# Fitting a nanobody to a charged surface of a bacterial RidA family protein

A surface rich in glutamate and arginine is already well served by water. A binder has to repay the cost of displacing that water, by pairing with the charges or covering the hydrocarbon stems that carry them. This site on a bacterial RidA family protein poses that problem across a helix and a neighbouring loop.

Target sequence: MAAPESAAAGQAPAEPAPAPPFRRFVRAGDFVFVSGQASVDEAGRLVPGTFEEQLRLSMENVRRVLAQAGLDLDHVVRTGCYVHDPADALEFNRLYREYFQAPLPARTTLTGCLTDDVRFEIDVVAYAGGEG

Starting nanobody: QWQLVESGGGLVQAGGSLRLSCTASGFAISDNRLGWYRQTAGNEREWVALILTDGFALYADSVKGRFTISRDNAKNTVYLQMNSLKPEDTAVYYCTAQRYRSGSSGEPYWGQGTPVTVSS

Predicted starting complex, target first:
């Protein structure tokens, strides 16, 4: 579950959610570990939708966290993928190829491990070193 | 200074249409996720629509098929086309931009809001 971001300058619409017991990302040496990203909006609320809709917003959230660390998707060396309904597996692999190309990251995929409202979640490990 | 300014709100009869505009100054919208939220008195702010940086759009179930979010990067403006309006759509509408580029805090910007009233 992704941590919500603080409100920006100008009109702040709501107080930030309490700090969760995890960080959005952790840098350790040349590696950046990104917490699971689900389909959440600026307020940290789940945005409901189809599998594709949830996957695409989750992936934008991953890209946003990576950008805060100065990285992008082509730095990703490992993904942890959580697909609630196993029937979405073919659609998952088709969409996944839009975001990850050769050289592909190592991947684990689990099913049946989310909630009824959360169809997709992903965590990543990125490598910022010269040779990947 | 970074600002978002909404316009296009007003009074409209049920079944009618409005187009909300939100113009950014001080930053380019092309690098941002953009969205529309709404709020009625005594209630939490409700998500309405998002448009992702790649152009993919998502909508709350209550507005799917009736509302369309779009953007014009050249005019630095995001739009919400609201068709088939219902009294339940009455709210103050806010636009938002969320930066995700390297070196950014990632905090969202919000506009001041534009009121929309749909009369029965």
């Amino acid at each position: 579950m992704a941590a919500p971001e603080s409100a920006a300058a100008g009109q702040a619409p709501a107080e930030p959610a309490p700090a969760p017991p995890f960080r959005r990302f952790v840098r350790a040496g040349d590696f950046v570990f990104v917490s699971g990203q689900a389909s959440v909006d600026e307020a940290g609320r789940l945005v409901p939708g189809t599998f594709e809709e949830q996957l695409r917003l989750s992936m934008e959230n991953v890209r946003r966290v990576l950008a805060q660390a100065g990285l992008d998707l082509d730095h990703v060396v490992r993904t942890g993928c959580y697909v609630h309904d196993p029937a979405d597996a073919l659609e998952f692999n088709r969409l996944y190829r839009e975001y990850f190309q050769a050289p592909l990251p190592a991947r684990t995929t689990l099913t049946g491990c989310l909630t009824d409202d959360v169809r997709f979640e992903i965590d990543v490990v990125a490598y910022a070193g010269g040779e990947g | 200074q970074w600002q978002l300014v909404e316009s296009g709100g007003g009074l409209v009869q049920a079944g009618g249409s409005l187009r909300l505009s939100c113009t950014a100054s001080g930053f380019a919208i092309s690098d941002n996720r953009l969205g529309w939220y709404r709020q009625t008195a005594g209630n939490e702010r409700e998500w309405v629509a998002l448009i992702l940086t790649d152009g993919f759009a998502l909508y709350a179930d209550s507005v799917k098929g009736r509302f369309t979010i779009s953007r014009d990067n050249a005019k630095n403006t995001v739009y919400l086309q609201m068709n088939s309006l219902k009294p339940e759509d009455t709210a103050v509408y806010y636009c938002t931009a969320q930066r995700y580029r390297s070196g950014s805090s990632g905090e969202p910007y919000w506009g001041q809001g534009t009121p929309v009233t749909v009369s029965s």

All structures and outcomes here are computed predictions rather than measurements. Residues are numbered sequentially along each chain, not by an antibody convention.

At the start, the binder's CDR2 loop lies along the target helix from E52 to E60, CDR1 reaches target E42 and N61, and CDR3 covers target E42, R63 and R64. Each variant is built on the running best and compared with it.

## 1. F to Y at position 56

The predicted verdict on this variant is an impaired binder. In CDR2, F56 rests against target E52, E53 and R56. Tyrosine adds only a hydroxyl, yet the variant cannot be placed reliably on the target. The hydroxyl may be costly to bury among those side chains. F56 stays.

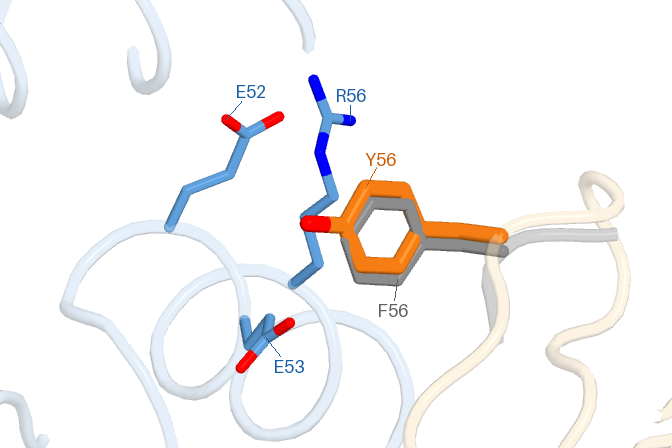
F to Y at position 56 beside target E52, E53 and R56, with the old side chain gray, the new one orange and target residues blue. The close-ups each come from a single predicted structure, whose polar contacts are dashed; only those that persist from model to model count as bonds in the text.

## 2. Y to N at position 100 and G to S at position 106

This pair is classed as neutral for predicted affinity. In CDR3, Y100 lies against target R63 and R64, whereas N100 touches only R64 and hydrogen-bonds to it. G106 grazes target R64, and S106 finds no lasting partner. Binder R33 also loses its salt bridge to target E42, and binder Y37 its packing against target D41. Gains and losses may cancel, and neither replacement is kept.

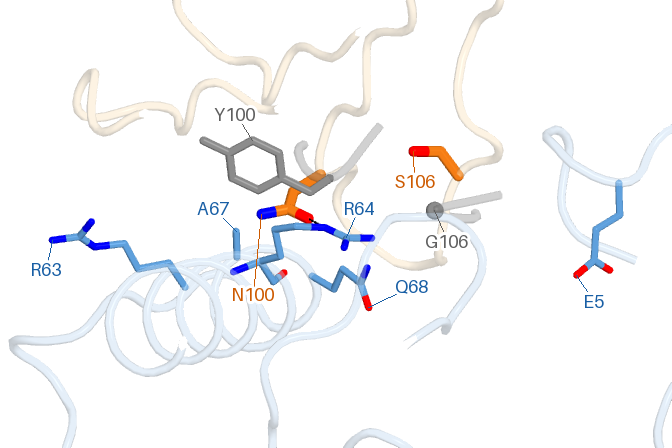
Y to N at position 100 and G to S at position 106, with target E5, R63, R64, A67 and Q68.

## 3. T to K at position 53 and R to Y at position 101

Carrying these replacements, the nanobody is predicted to bind far worse than the running best. T53 in CDR2 sits against target E60, hydrogen-bonding through both backbone and side chain, while R101 in CDR3 only brushes target A67. Lysine might seem a natural partner for glutamate, but no dependable complex emerges. This variant cannot apportion the blame, and both replacements are dropped.

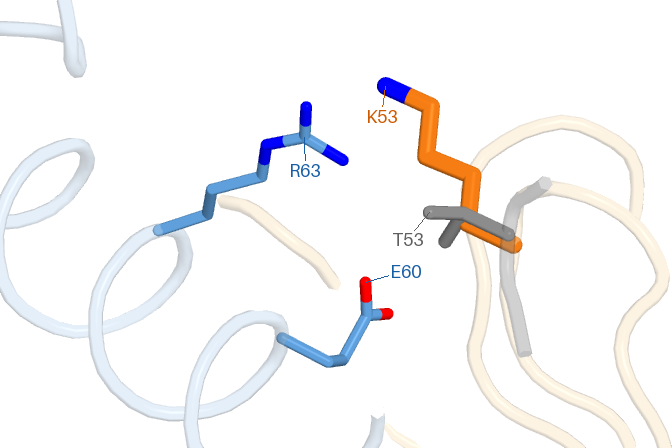
T to K at position 53, with target E60 and R63.

## 4. G to R at position 103

If this replacement is introduced, the expected verdict for binding is no change. G103 in CDR3 skims target A67, and the arginine makes no persistent contact, probably remaining in solvent. Glycine is retained.

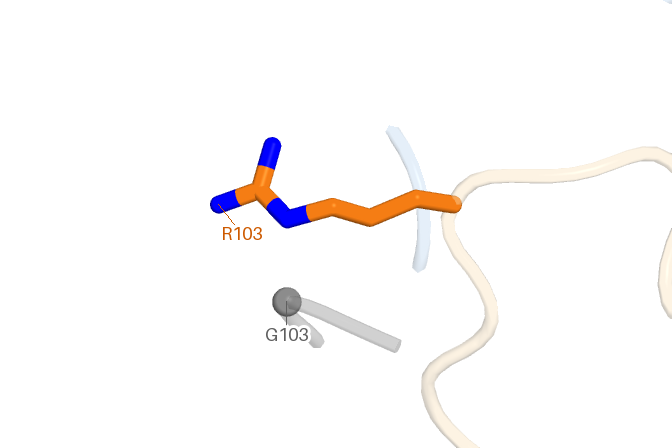
G to R at position 103, with the old binder laid onto the new pose and no target residue near enough to draw.

## 5. L to N at position 52 and G to K at position 106

Modelled engagement of the target wanes sharply. L52 in CDR2 lies across target R56, L57 and E60, whereas G106 is peripheral. The variant has no trustworthy placement. A polar amide plausibly suits that hydrocarbon patch poorly, although the lysine may contribute to the loss. Neither is kept.

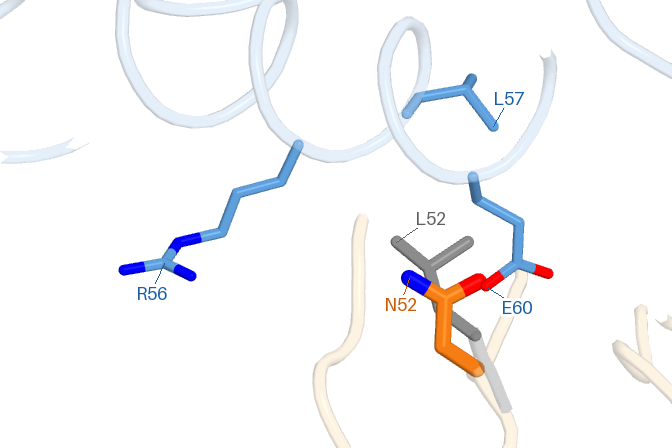
L to N at position 52, laid onto the earlier design's pose, with target R56, L57 and E60.

## 6. D to N at position 54

With this replacement, the computed complex appears far less stable than the running best. D54 in CDR2 sits near the like charge of target E60, so neutralizing it looks attractive, yet no convincing binding geometry survives. The contacts do not explain this result. D54 stays.

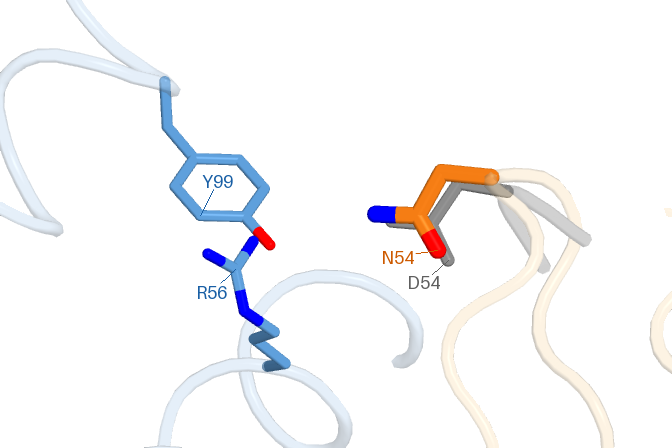
D to N at position 54, with target R56 and Y99.

## 7. Y to K at position 100

The predicted verdict here is an equivalent binder. Lysine trades the ring's contacts with target R63 and R64 for packing against target A67, and binder D54 no longer lies close to target E60. Position 100 seems tolerant, perhaps because a flexible side chain can steer its charge clear of the arginines. The running best is unchanged.

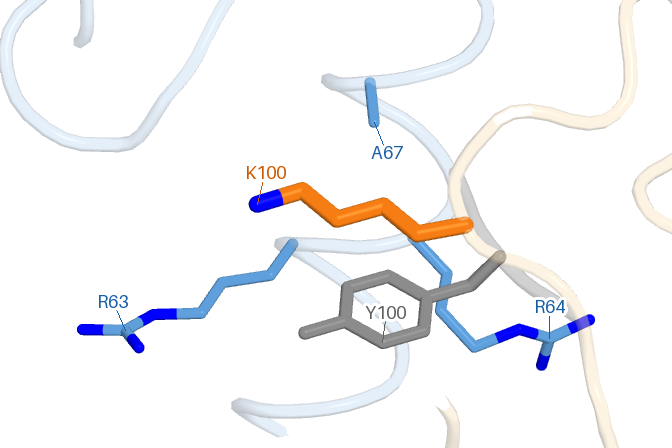
Y to K at position 100, with target R63, R64 and A67.

## 8. T to K at position 53 and T to Y at position 96

This pair is classed as strongly reducing predicted affinity. It removes the T53 hydroxyl that bonds to target E60 and puts a large ring in CDR3, where T96 scarcely reaches target E42. The resulting arrangement is too uncertain to read. Both variants with K53 fare badly, which casts suspicion on lysine without isolating it. The pair is discarded.

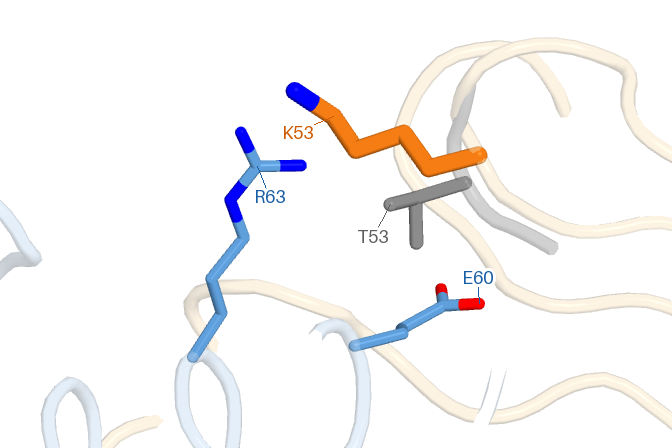
T to K at position 53 in this variant, with target E60 and R63.

## 9. R to Y at position 101

Carrying this replacement alone, the nanobody is expected to bind far worse than the running best. No reliable complex is obtained, and the glancing contact of R101 with target A67 does not explain why. This replacement could account for the loss in variant 3, weakening the case against K53. R101 stays.

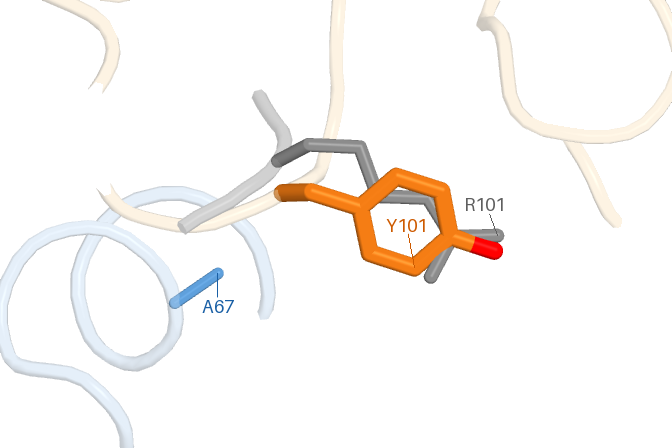
R to Y at position 101, with target A67.

## 10. T to V at position 53 and G to S at position 106

If these replacements are introduced, the predicted verdict is improved binding. Valine has threonine's branched shape with a methyl in place of the hydroxyl. It gives up the side-chain hydrogen bond to target E60 but preserves the backbone bond and the packing, suggesting that shape matters more here than polarity. S106 lightly touches target Q68.

Elsewhere, binder R33 loses contact with target L57, and binder D54 is no longer close to target E60, which may ease repulsion. Neither replacement is tested alone, and both are carried forward.

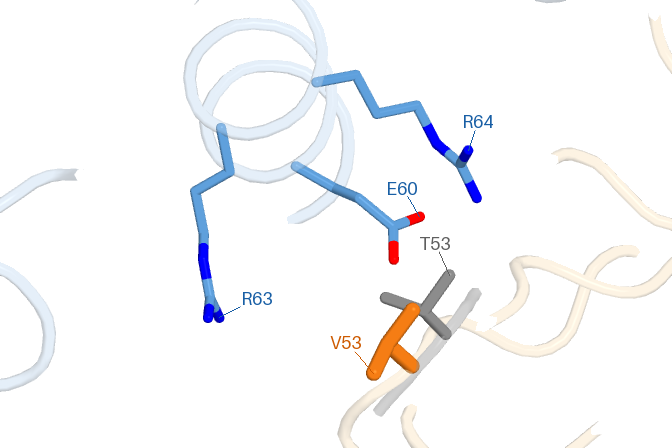
T to V at position 53, with target E60, R63 and R64.

## 11. L to Y at position 50 and Y to F at position 100

Modelled engagement of the target intensifies. L50 in CDR2 hardly reaches target L57, whereas Y50 lies against target D41 and L57 and hydrogen-bonds to E42. In the running best, Y100 covers only target R64; F100 spreads over E60, R63 and R64. Binder R33 regains target L57, while a backbone hydrogen bond between binder R45 and target R45 disappears. Broader packing at either position could explain the gain, and both replacements are kept.

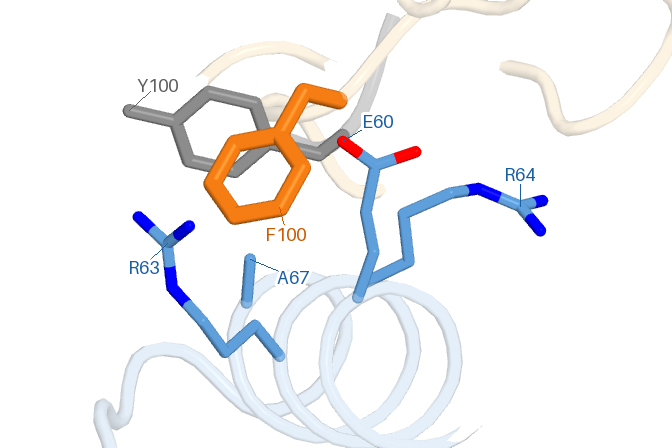
Y to F at position 100, with target E60, R63, R64 and A67.

## 12. Y to E at position 50 and L to Y at position 52

With this pair, the computed complex appears far less stable than the running best, and its geometry is unresolved. Glutamate would bring negative charge toward target D41 and E42, while tyrosine may be too bulky where L52 meets target R56, L57 and E60. Either could be responsible. Y50 and L52 remain.

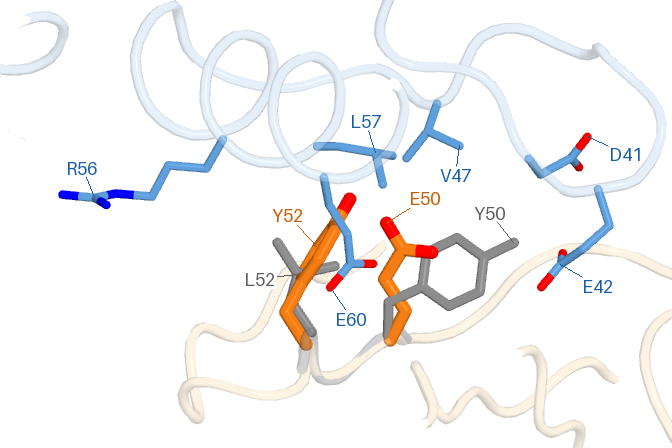
Y to E at position 50 and L to Y at position 52, laid onto the earlier design's pose, with target D41, E42, V47, R56, L57 and E60.

## 13. R to Y at position 33

The predicted verdict is a severely impaired binder. In the running best, R33 of CDR1 lies against target L57 and E60, forms a salt bridge with E60 and hydrogen-bonds to N61, despite the like charge of target R64 nearby. Tyrosine yields no credible placement, probably because it cannot supply that combination of charge and flexible reach. R33 stays.

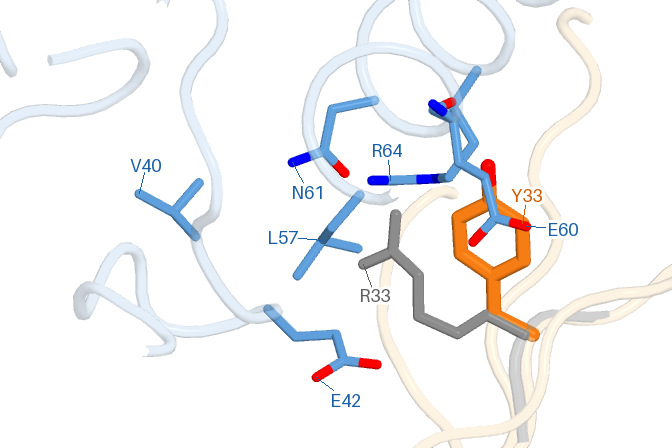
R to Y at position 33, laid onto the earlier design's pose, with target V40, E42, L57, E60, N61 and R64.

## 14. Q to L at position 98

This variant is classed as enhancing predicted affinity. Both side chains at this CDR3 position nestle against target E42 and R64, so leucine may simply suit their hydrocarbon stems better than an amide does. Binder R33 also ceases to lie near the positive charge of target R64. L98 is carried forward.

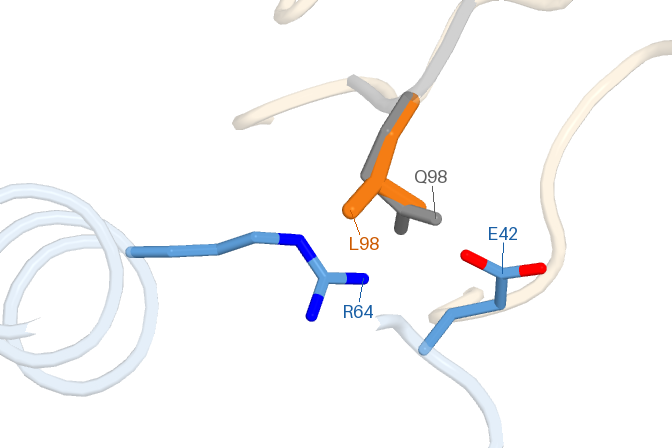
Q to L at position 98, with the old binder laid onto the new pose beside target E42 and R64.

## 15. R to K at position 33 and S to R at position 102

Carrying these replacements, the nanobody is predicted to bind far worse than the running best. K33 forms a salt bridge with target E42 in place of arginine's contacts with L57, E60 and N61. Position 102 in CDR3 stays marginal, brushing target A67 instead of Q68. The binder shifts, and its R99 loses a backbone hydrogen bond to target R64. Charge alone seems insufficient at position 33, although R102 may share the blame. Neither is kept.

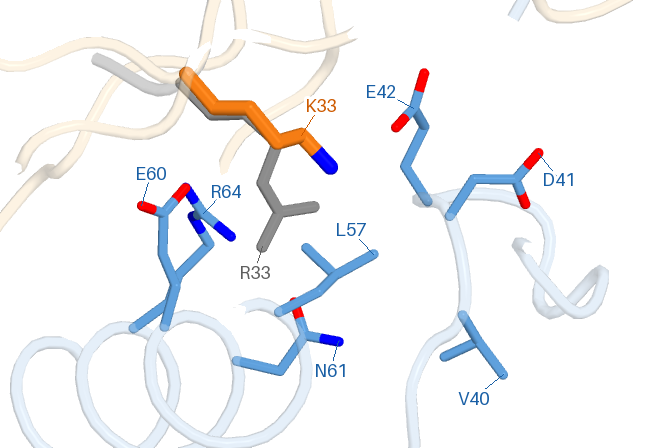
R to K at position 33, with target V40, D41, E42, L57, E60, N61 and R64.

## What the target asks of a binder

The overall best is variant 14, predicted to bind far better than the starting design, with a confidently modelled interface. It carries Y50, V53, L98, F100 and S106.

Final sequence: QWQLVESGGGLVQAGGSLRLSCTASGFAISDNRLGWYRQTAGNEREWVAYILVDGFALYADSVKGRFTISRDNAKNTVYLQMNSLKPEDTAVYYCTALRFRSGSSSEPYWGQGTPVTVSS

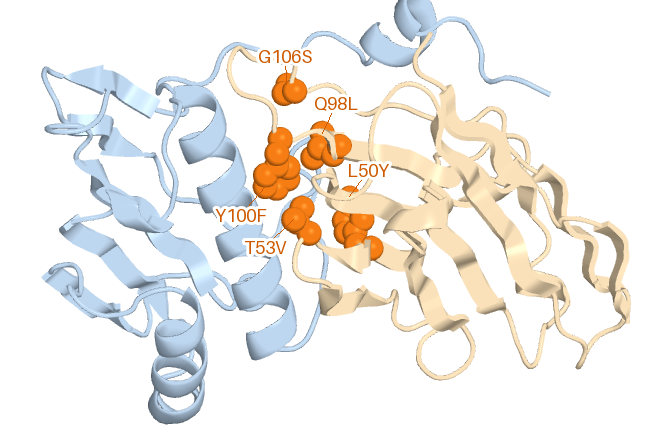
The whole final complex, with the target pale blue, the binder pale orange and side chains that differ from the start as orange spheres.

The predictions favor nonpolar cover for much of this charged surface. Binder Y50, L52, V53, F56 and L58 line the target helix from E52 to E60. Binder L98 and F100 flank target R64, while framework W47 covers target V47 and P48. Aromatic rings suit positions 50, 56 and 100, although 100 also tolerates polar residues, and branched aliphatic side chains suit 52, 53 and 98.

Well-placed polar contacts complete the fit. Arginine is favored at binder position 33, facing target E60 and N61. Backbone hydrogen bonds join binder V53 to target E60, and binder R99 and S106 to target R64. Framework E44 and K64 pair with target R45 and E53, respectively.

The predictions disfavor tyrosine at binder positions 33, 56 and 101, and asparagine at 54. Less certainly, because these replacements come in pairs, they discourage lysine at 33 or 53, glutamate at 50, and polar or bulky substitutes for L52. Overall, they favor fitting the stems of the target's charged residues while preserving the contacts of binder R33.